Side-chain changes in a minibinder against a Streptomyces GntR family regulator

The target was a GntR family transcriptional regulator from Streptomyces.

Target sequence: MNPDAEIDHGAPLTPYRQLAEILRAQIRRGDWQPGRMLPSEAQLVQRYGIARTTVRRGLGLLADEGWVYAVPQRGWFVSDPLPPALESPAPPAQ

Starting minibinder, 78 residues: NITFRAIERAITVPGRDYDAWGFVLLGEGRAYLYVHLSRVGNEDDAVEKEVEAEVDSEAEVDRIAERLIAELEEELRQ

Structure prediction before any mutation:
Amino acid sequence: MNPDAEIDHGAPLTPYRQLAEILRAQIRRGDWQPGRMLPSEAQLVQRYGIARTTVRRGLGLLADEGWVYAVPQRGWFVSDPLPPALESPAPPAQ
Amino acid sequence: NITFRAIERAITVPGRDYDAWGFVLLGEGRAYLYVHLSRVGNEDDAVEKEVEAEVDSEAEVDRIAERLIAELEEELRQ
């Protein structure tokens, strides 16, 4: 995914999955060092024009994949170490 | 020491399908649980619930998660 992409509401990929791909591409590009805090949920809402719950779902997907982690009342952070670069998102947990 | 666990389930209430997702953050004897249900095809028709609780075990976390999901399912039956 292009790290500078916008959310396309007409695309078949859901907005929360698009957000996850965009943020993953930004992390791979080095926009944030491992261990650094990501933009807040509110900032991501404003940047991408999507609902807060959509942002949380995208960040949750990244967390399930090992790219980020949440710290209650602090925010979302880039994982350290990062997962393998070629790993595809798994199907929803079964 | 914070552990992340995803929550994802398909839920069908008579005549409607819902997409359920959420997560658990567990650390230092406390748990934060979040669950969101939205109507398939209409993201605005949604319910959500979150809980923070002191917990002594993962079994308590599981019971809280199941109760939270059951409460949301009950709300959807309205």

The site on the target ran from a basic helical stretch bearing R52, T53, R56 and R57, past G60, A63 and D64, to a largely nonpolar patch formed by strand residues A70 and W76 and loop residue P72. The binder faced it with side chains from its beta strands.

All structures and outcomes described here were computed, and none was measured in an experiment. Each step altered the current lead, meaning the best design up to that point, and was compared with it.

Step 1. Y34V, on binder strand 3, scored below the starting design. The tyrosine had rested against target R56, whereas the valine variant could not be placed on the target with confidence. A short, branched side chain probably lacked the reach and flat face that let a ring lie along an arginine.

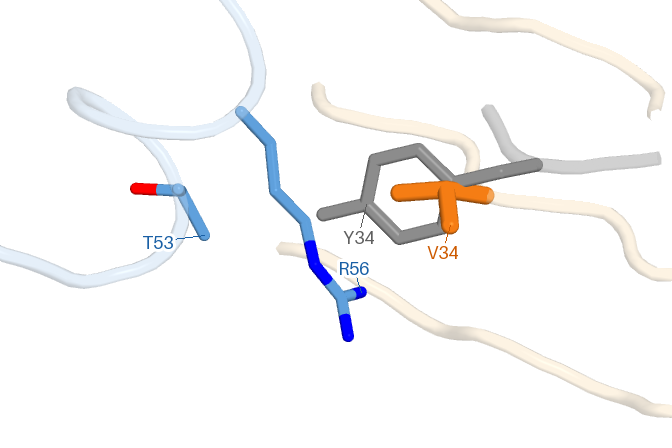
Binder change Y34V near target T53 and R56, with the old side chain in gray, the new one in orange and target residues in blue. In every panel, a dashed line is a polar contact in that particular model; the text follows the consensus of the predictions, so the two can differ.

Step 2. F4N and D19Y together reduced predicted binding. Binder F4, on strand 1, had covered target G60, A63 and D64, while D19, on strand 2, had formed a salt bridge with target R57. The variant had no reliable placement, and either the lost ring or the lost charge could have been responsible.

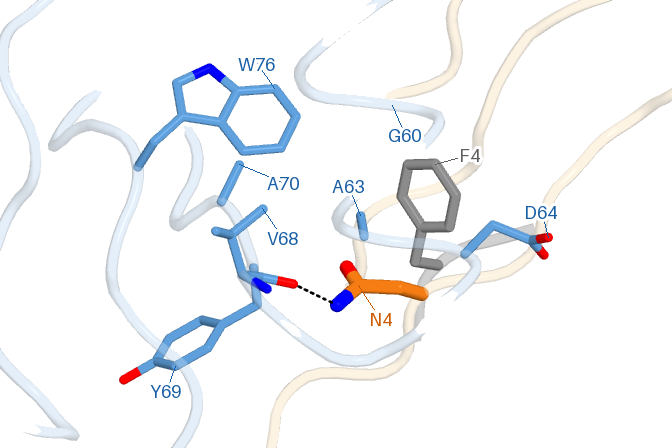
Binder change F4N, with target residues including G60, A63, D64 and W76.

Step 3. The pair F4Y and L25E underperformed in silico. Binder L25, on strand 2, had touched target A70 and P72, and binder F4 had lain against the target helix. The new contacts were uncertain. A carboxylate is costly to bury against nonpolar groups, but this step could not separate that effect from the added hydroxyl.

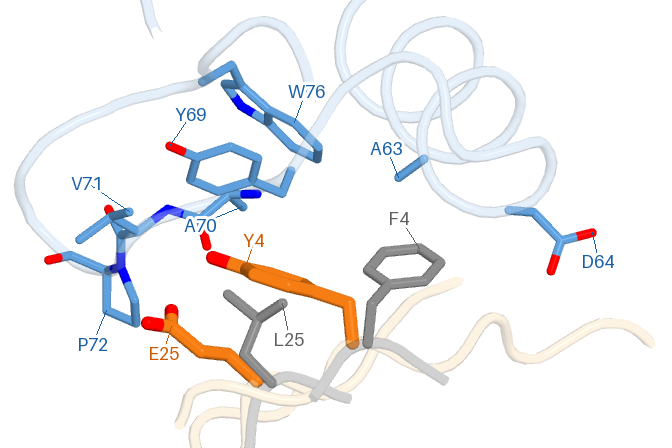
Binder changes F4Y and L25E, laid onto the earlier design's pose, near target A63, D64, A70 and P72.

Step 4. E8F, on binder strand 1, was inferior by the score. The glutamate had made no consistent contact with the target, and the variant's position was poorly defined, so the contacts did not explain the result.

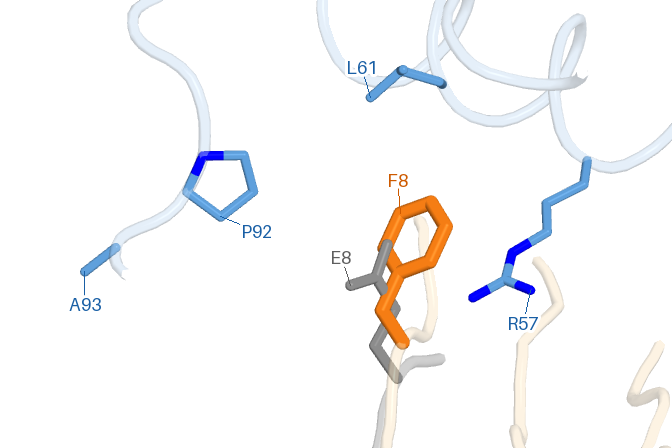
Binder change E8F, with target R57, L61, P92 and A93.

Step 5. F4Y alone scored below the current lead, which was still the starting design. Phenylalanine had fitted over target G60, A63 and D64, but tyrosine gave no dependable complex. Glycine and alanine leave a shallow hollow on a helix, and this one may have had little room for a hydroxyl at the ring's tip.

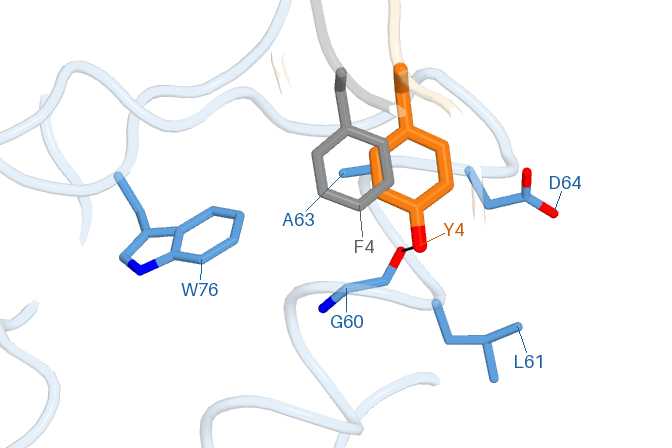
Binder change F4Y beside target G60, L61, A63, D64 and W76.

Step 6. Predicted binding was reduced by F23Q with L25V, both on binder strand 2. F23 had leaned on target W76, and L25 on target A70 and P72, and the variant's contacts could not be assigned. Making one side chain polar and shortening the other plausibly left this patch less well covered.

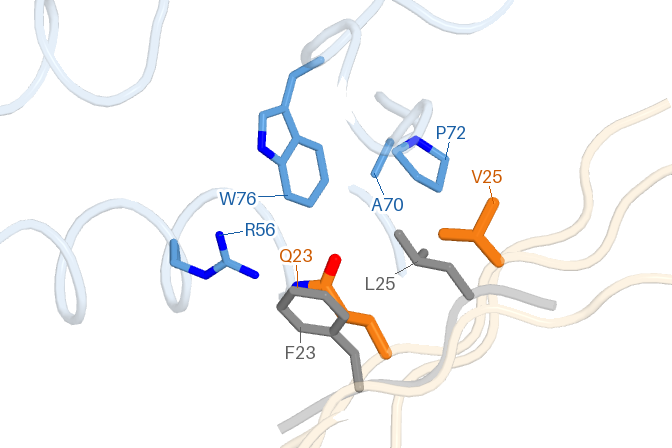
Binder changes F23Q and L25V, with target R56, A70, P72 and W76.

Step 7. F4K underperformed the current lead in silico. Lysine could in principle have paired with target D64, which the phenylalanine had touched, but no trustworthy arrangement emerged. The surface around target G60 and A63 seemed to suit a nonpolar ring better than a flexible, charged chain.

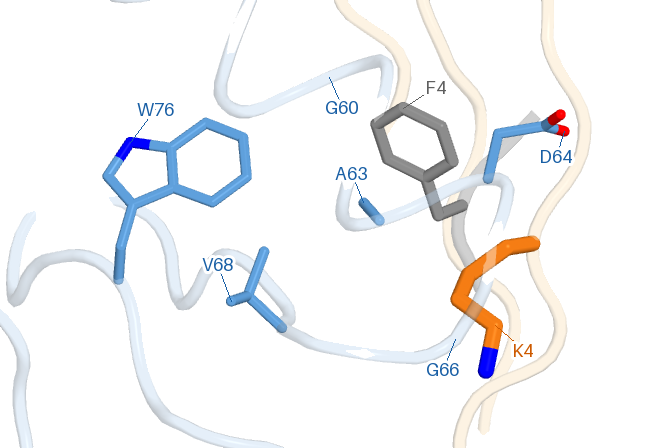
Binder change F4K, with target residues including G60, A63 and D64.

Step 8. F23Y combined with E48Q was inferior by the score. Binder F23 had contacted target W76, and E48, on binder strand 4, had made a salt bridge with target R52. How the variant sat was unclear. Both changes largely preserved shape, so the added hydroxyl, the missing charge or both may have mattered.

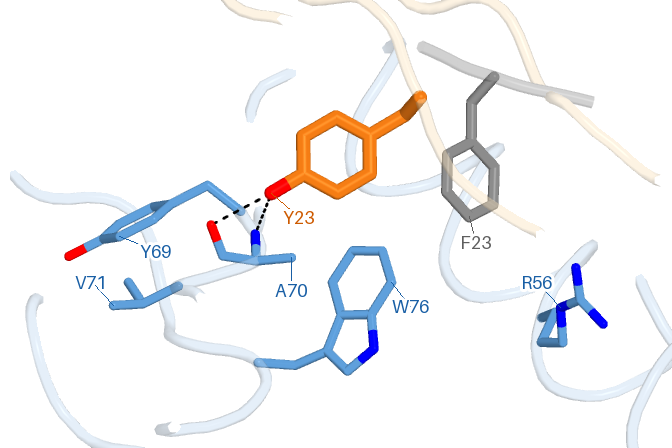
Binder change F23Y, with target residues including R56, A70 and W76.

Step 9. With I2L and F23K, the design scored below the current lead. Binder loop residue I2 had only grazed target A70, while F23 had met target W76. Neither replacement could be located reliably. Exchanging an aromatic contact for a charge was a plausible cause, although neither change was tested alone.

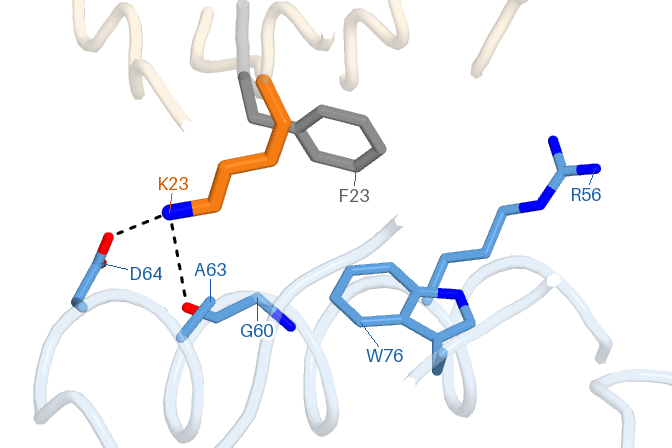
Binder change F23K, with target R56, G60, A63, D64 and W76.

Step 10. F4M reduced predicted binding. The ring's contact with target G60, A63 and D64 gave way to an uncertain complex. Since methionine is also hydrophobic, this result, alongside those for tyrosine and lysine, suggested that the position needed flatness and rigidity as well as nonpolar character.

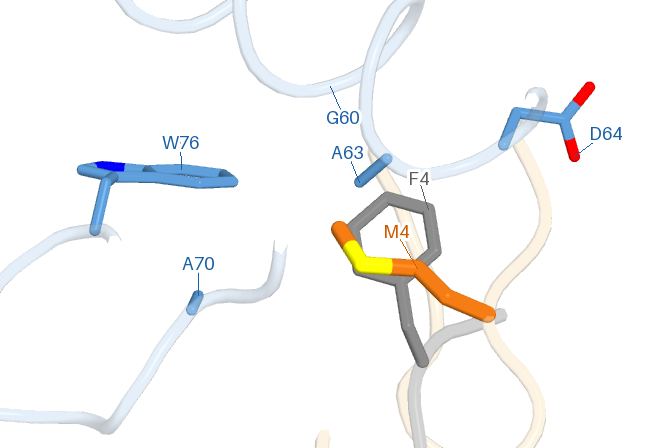
Binder change F4M beside target G60, A63, D64, A70 and W76.

Step 11. H36R, on binder strand 3, underperformed in silico. Histidine had sat against target T53, and the arginine variant found no well-defined position. A long, positively charged side chain was probably a poor match for a threonine flanked by target R52, R56 and R57.

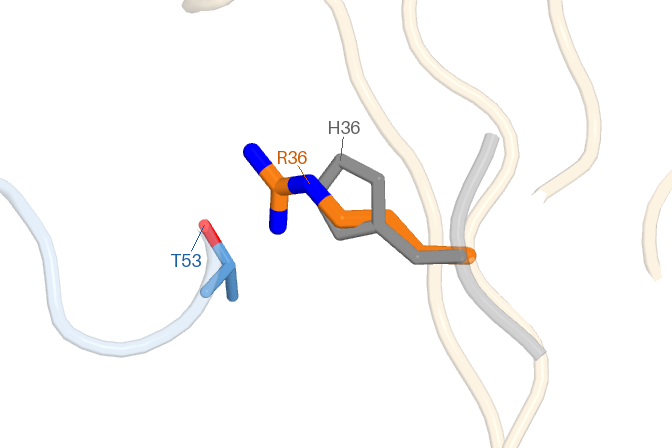
Binder change H36R, laid onto the earlier design's pose, with target T53.

Step 12. F23E and L25N jointly scored below the current lead. The original side chains had covered target W76, A70 and P72, and no firm contacts could be read for their replacements. As in step 6, stripping hydrophobic surface from binder strand 2 appeared unfavorable, with each change's share unknown.

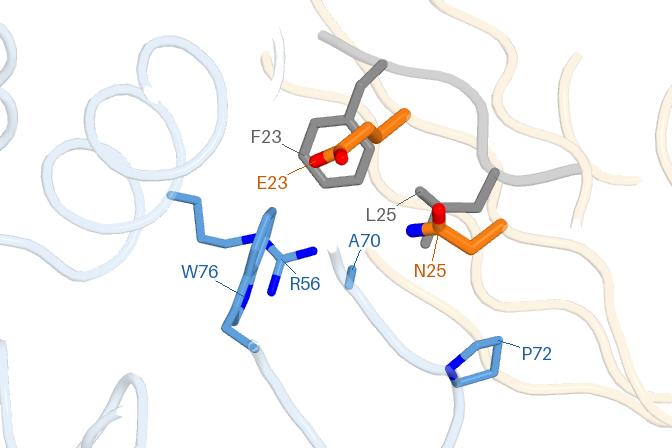
Binder changes F23E and L25N, with target R56, A70, P72 and W76.

Step 13. D19N was inferior by the score, leaving the starting design as the current lead. Aspartate had paired with target R57, whereas the variant's placement was doubtful. Asparagine has nearly the same size but no charge, which pointed to the salt bridge as the useful feature.

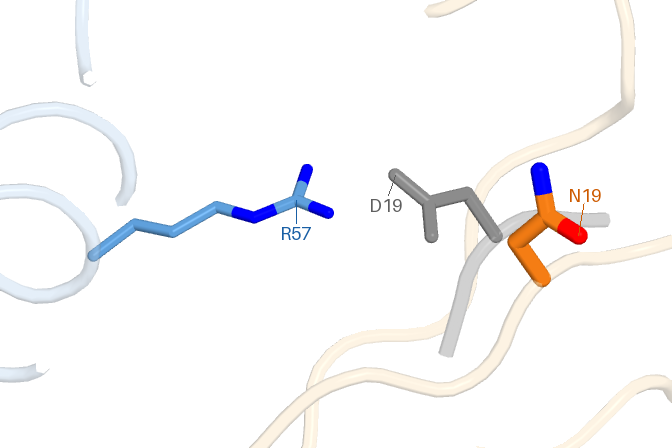
Binder change D19N with target R57.

Step 14. I2Y greatly improved predicted binding and was carried forward. Where isoleucine had merely brushed target A70, tyrosine lay against target V71 and P72. Aromatic rings stack well on proline, so the larger side chain probably gave this binder loop a better hold. Elsewhere, binder F23 gained contact with target R56, binder Y34 a hydrogen bond to target T53, and binder E50 a salt bridge with target R56.

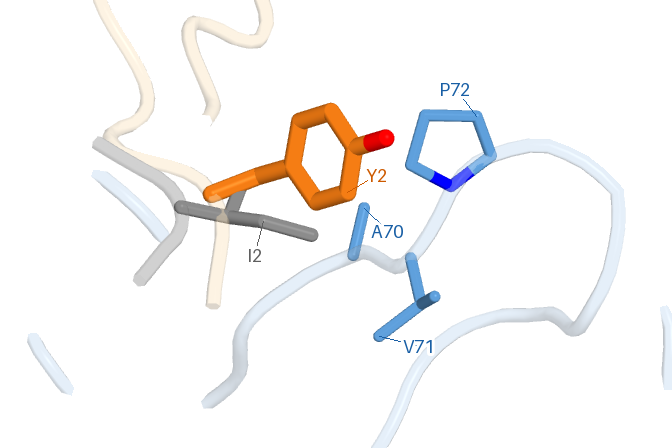
Binder change I2Y beside target A70, V71 and P72.

Step 15. H36Q scored far above the I2Y design and became part of the current lead. Glutamine kept the histidine's contact with target T53 and added a hydrogen bond to that residue's backbone. A neutral, flexible amide may have suited this basic stretch in a way that arginine had not. Binder W21 also gained contact with target G60, binder S38 a hydrogen bond to target R57, and binder E43 contact with target P15. The preceding step's gains at binder F23 and Y34 disappeared, as did a salt bridge that binder E8 had made with target R57 in the I2Y design, so the benefit may have involved a wider resettling.

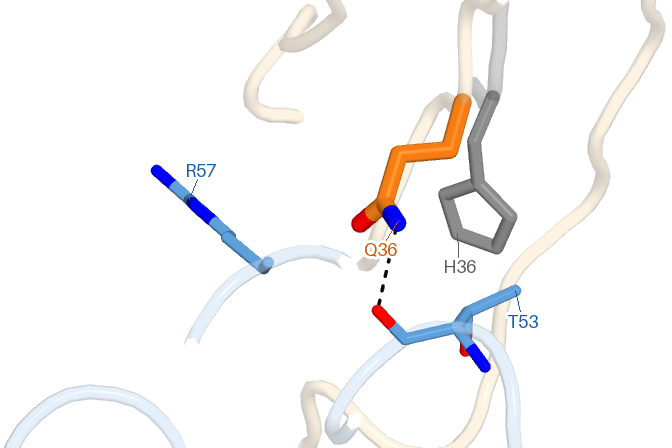
Binder change H36Q with target T53 and R57.

Step 16. D44M, in a binder loop, left predicted binding essentially unchanged and was not kept. Aspartate had touched target A51 and formed hydrogen bonds with its backbone and with target T54. Methionine retained only the contact with A51. Those hydrogen bonds may have added little, or nonpolar contact may have offset their loss.

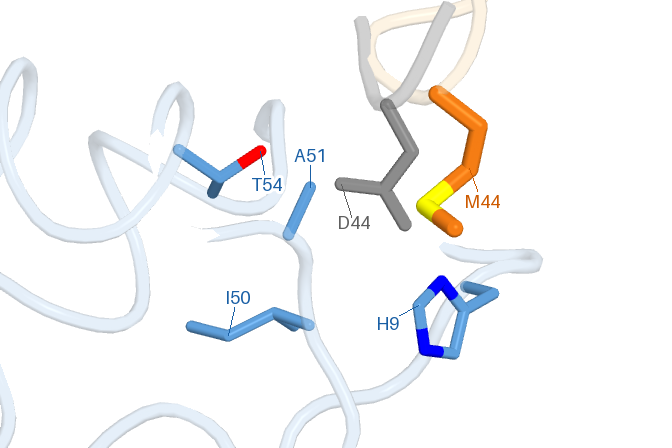
Binder change D44M, with target H9, I50, A51 and T54.

Step 17. A6S and W21Y together outperformed the current lead in silico, and both were kept. On binder strand 1, alanine had scarcely reached target D64, whereas serine formed a hydrogen bond with it. On strand 2, tryptophan had spanned target R56, R57 and G60, while tyrosine rested on R57 alone. A hydroxyl is a good partner for a carboxylate, and the smaller ring may have fitted more easily, but neither change could be credited separately.

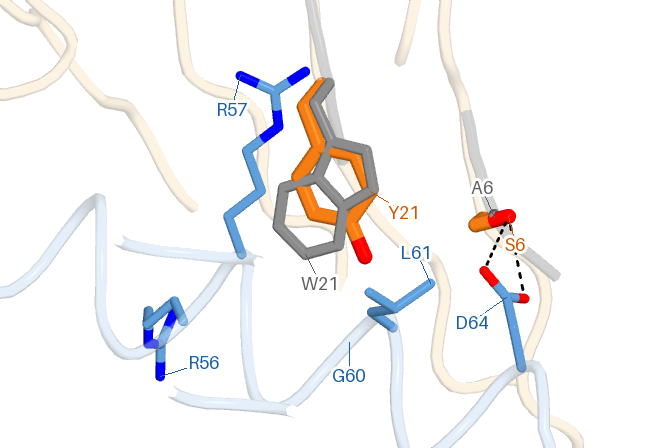
Binder changes A6S and W21Y, with target R56, R57, G60, L61 and D64.

The best design overall carried I2Y, A6S, W21Y and H36Q. It scored far above the starting design, and its interface was predicted with confidence.

Final sequence: NYTFRSIERAITVPGRDYDAYGFVLLGEGRAYLYVQLSRVGNEDDAVEKEVEAEVDSEAEVDRIAERLIAELEEELRQ

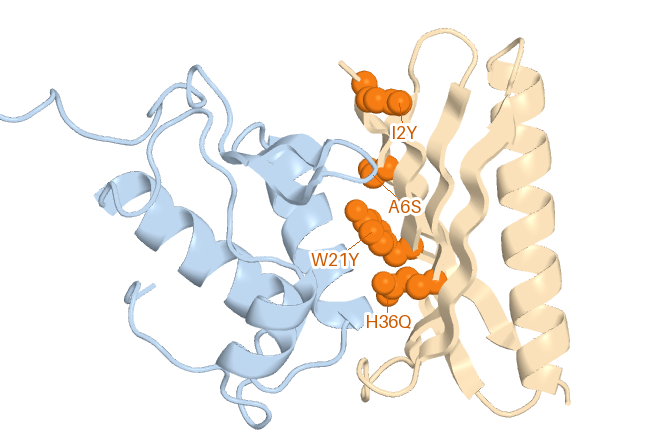
The whole final complex, with the target in pale blue, the binder in pale orange and the side chains that differ from the start as orange spheres.

On the nonpolar side of the site, the predictions favored a binder with tyrosine at position 2 against target P72 and phenylalanine at position 4 over target G60, A63 and D64. Hydrophobic F23 and L25 covered target W76, A70 and P72, although the evidence for keeping them came only from combined changes.

Along the basic helix, the predictions favored a carboxylate at binder position 19 for target R57 and a neutral amide at position 36 for target T53. In the final model, binder E48 paired with target R52, E50 paired with target R52 and R56, and binder Y32 and Y34 also engaged R56. Binder S6 and Y21 were favored as a pair, facing target D64 and R57. Binder E43 met target P15, Y16 and T54 but was never varied, while position 44 tolerated methionine.

The predictions argued against replacing binder F4 even with similar residues, shrinking Y34 to valine, neutralizing D19, putting phenylalanine at position 8 or arginine at position 36, and, less certainly, making positions 23 and 25 polar. Overall, they favored closely fitting rings on the target's nonpolar surfaces, with acidic or neutral hydrogen-bonding side chains around its arginines.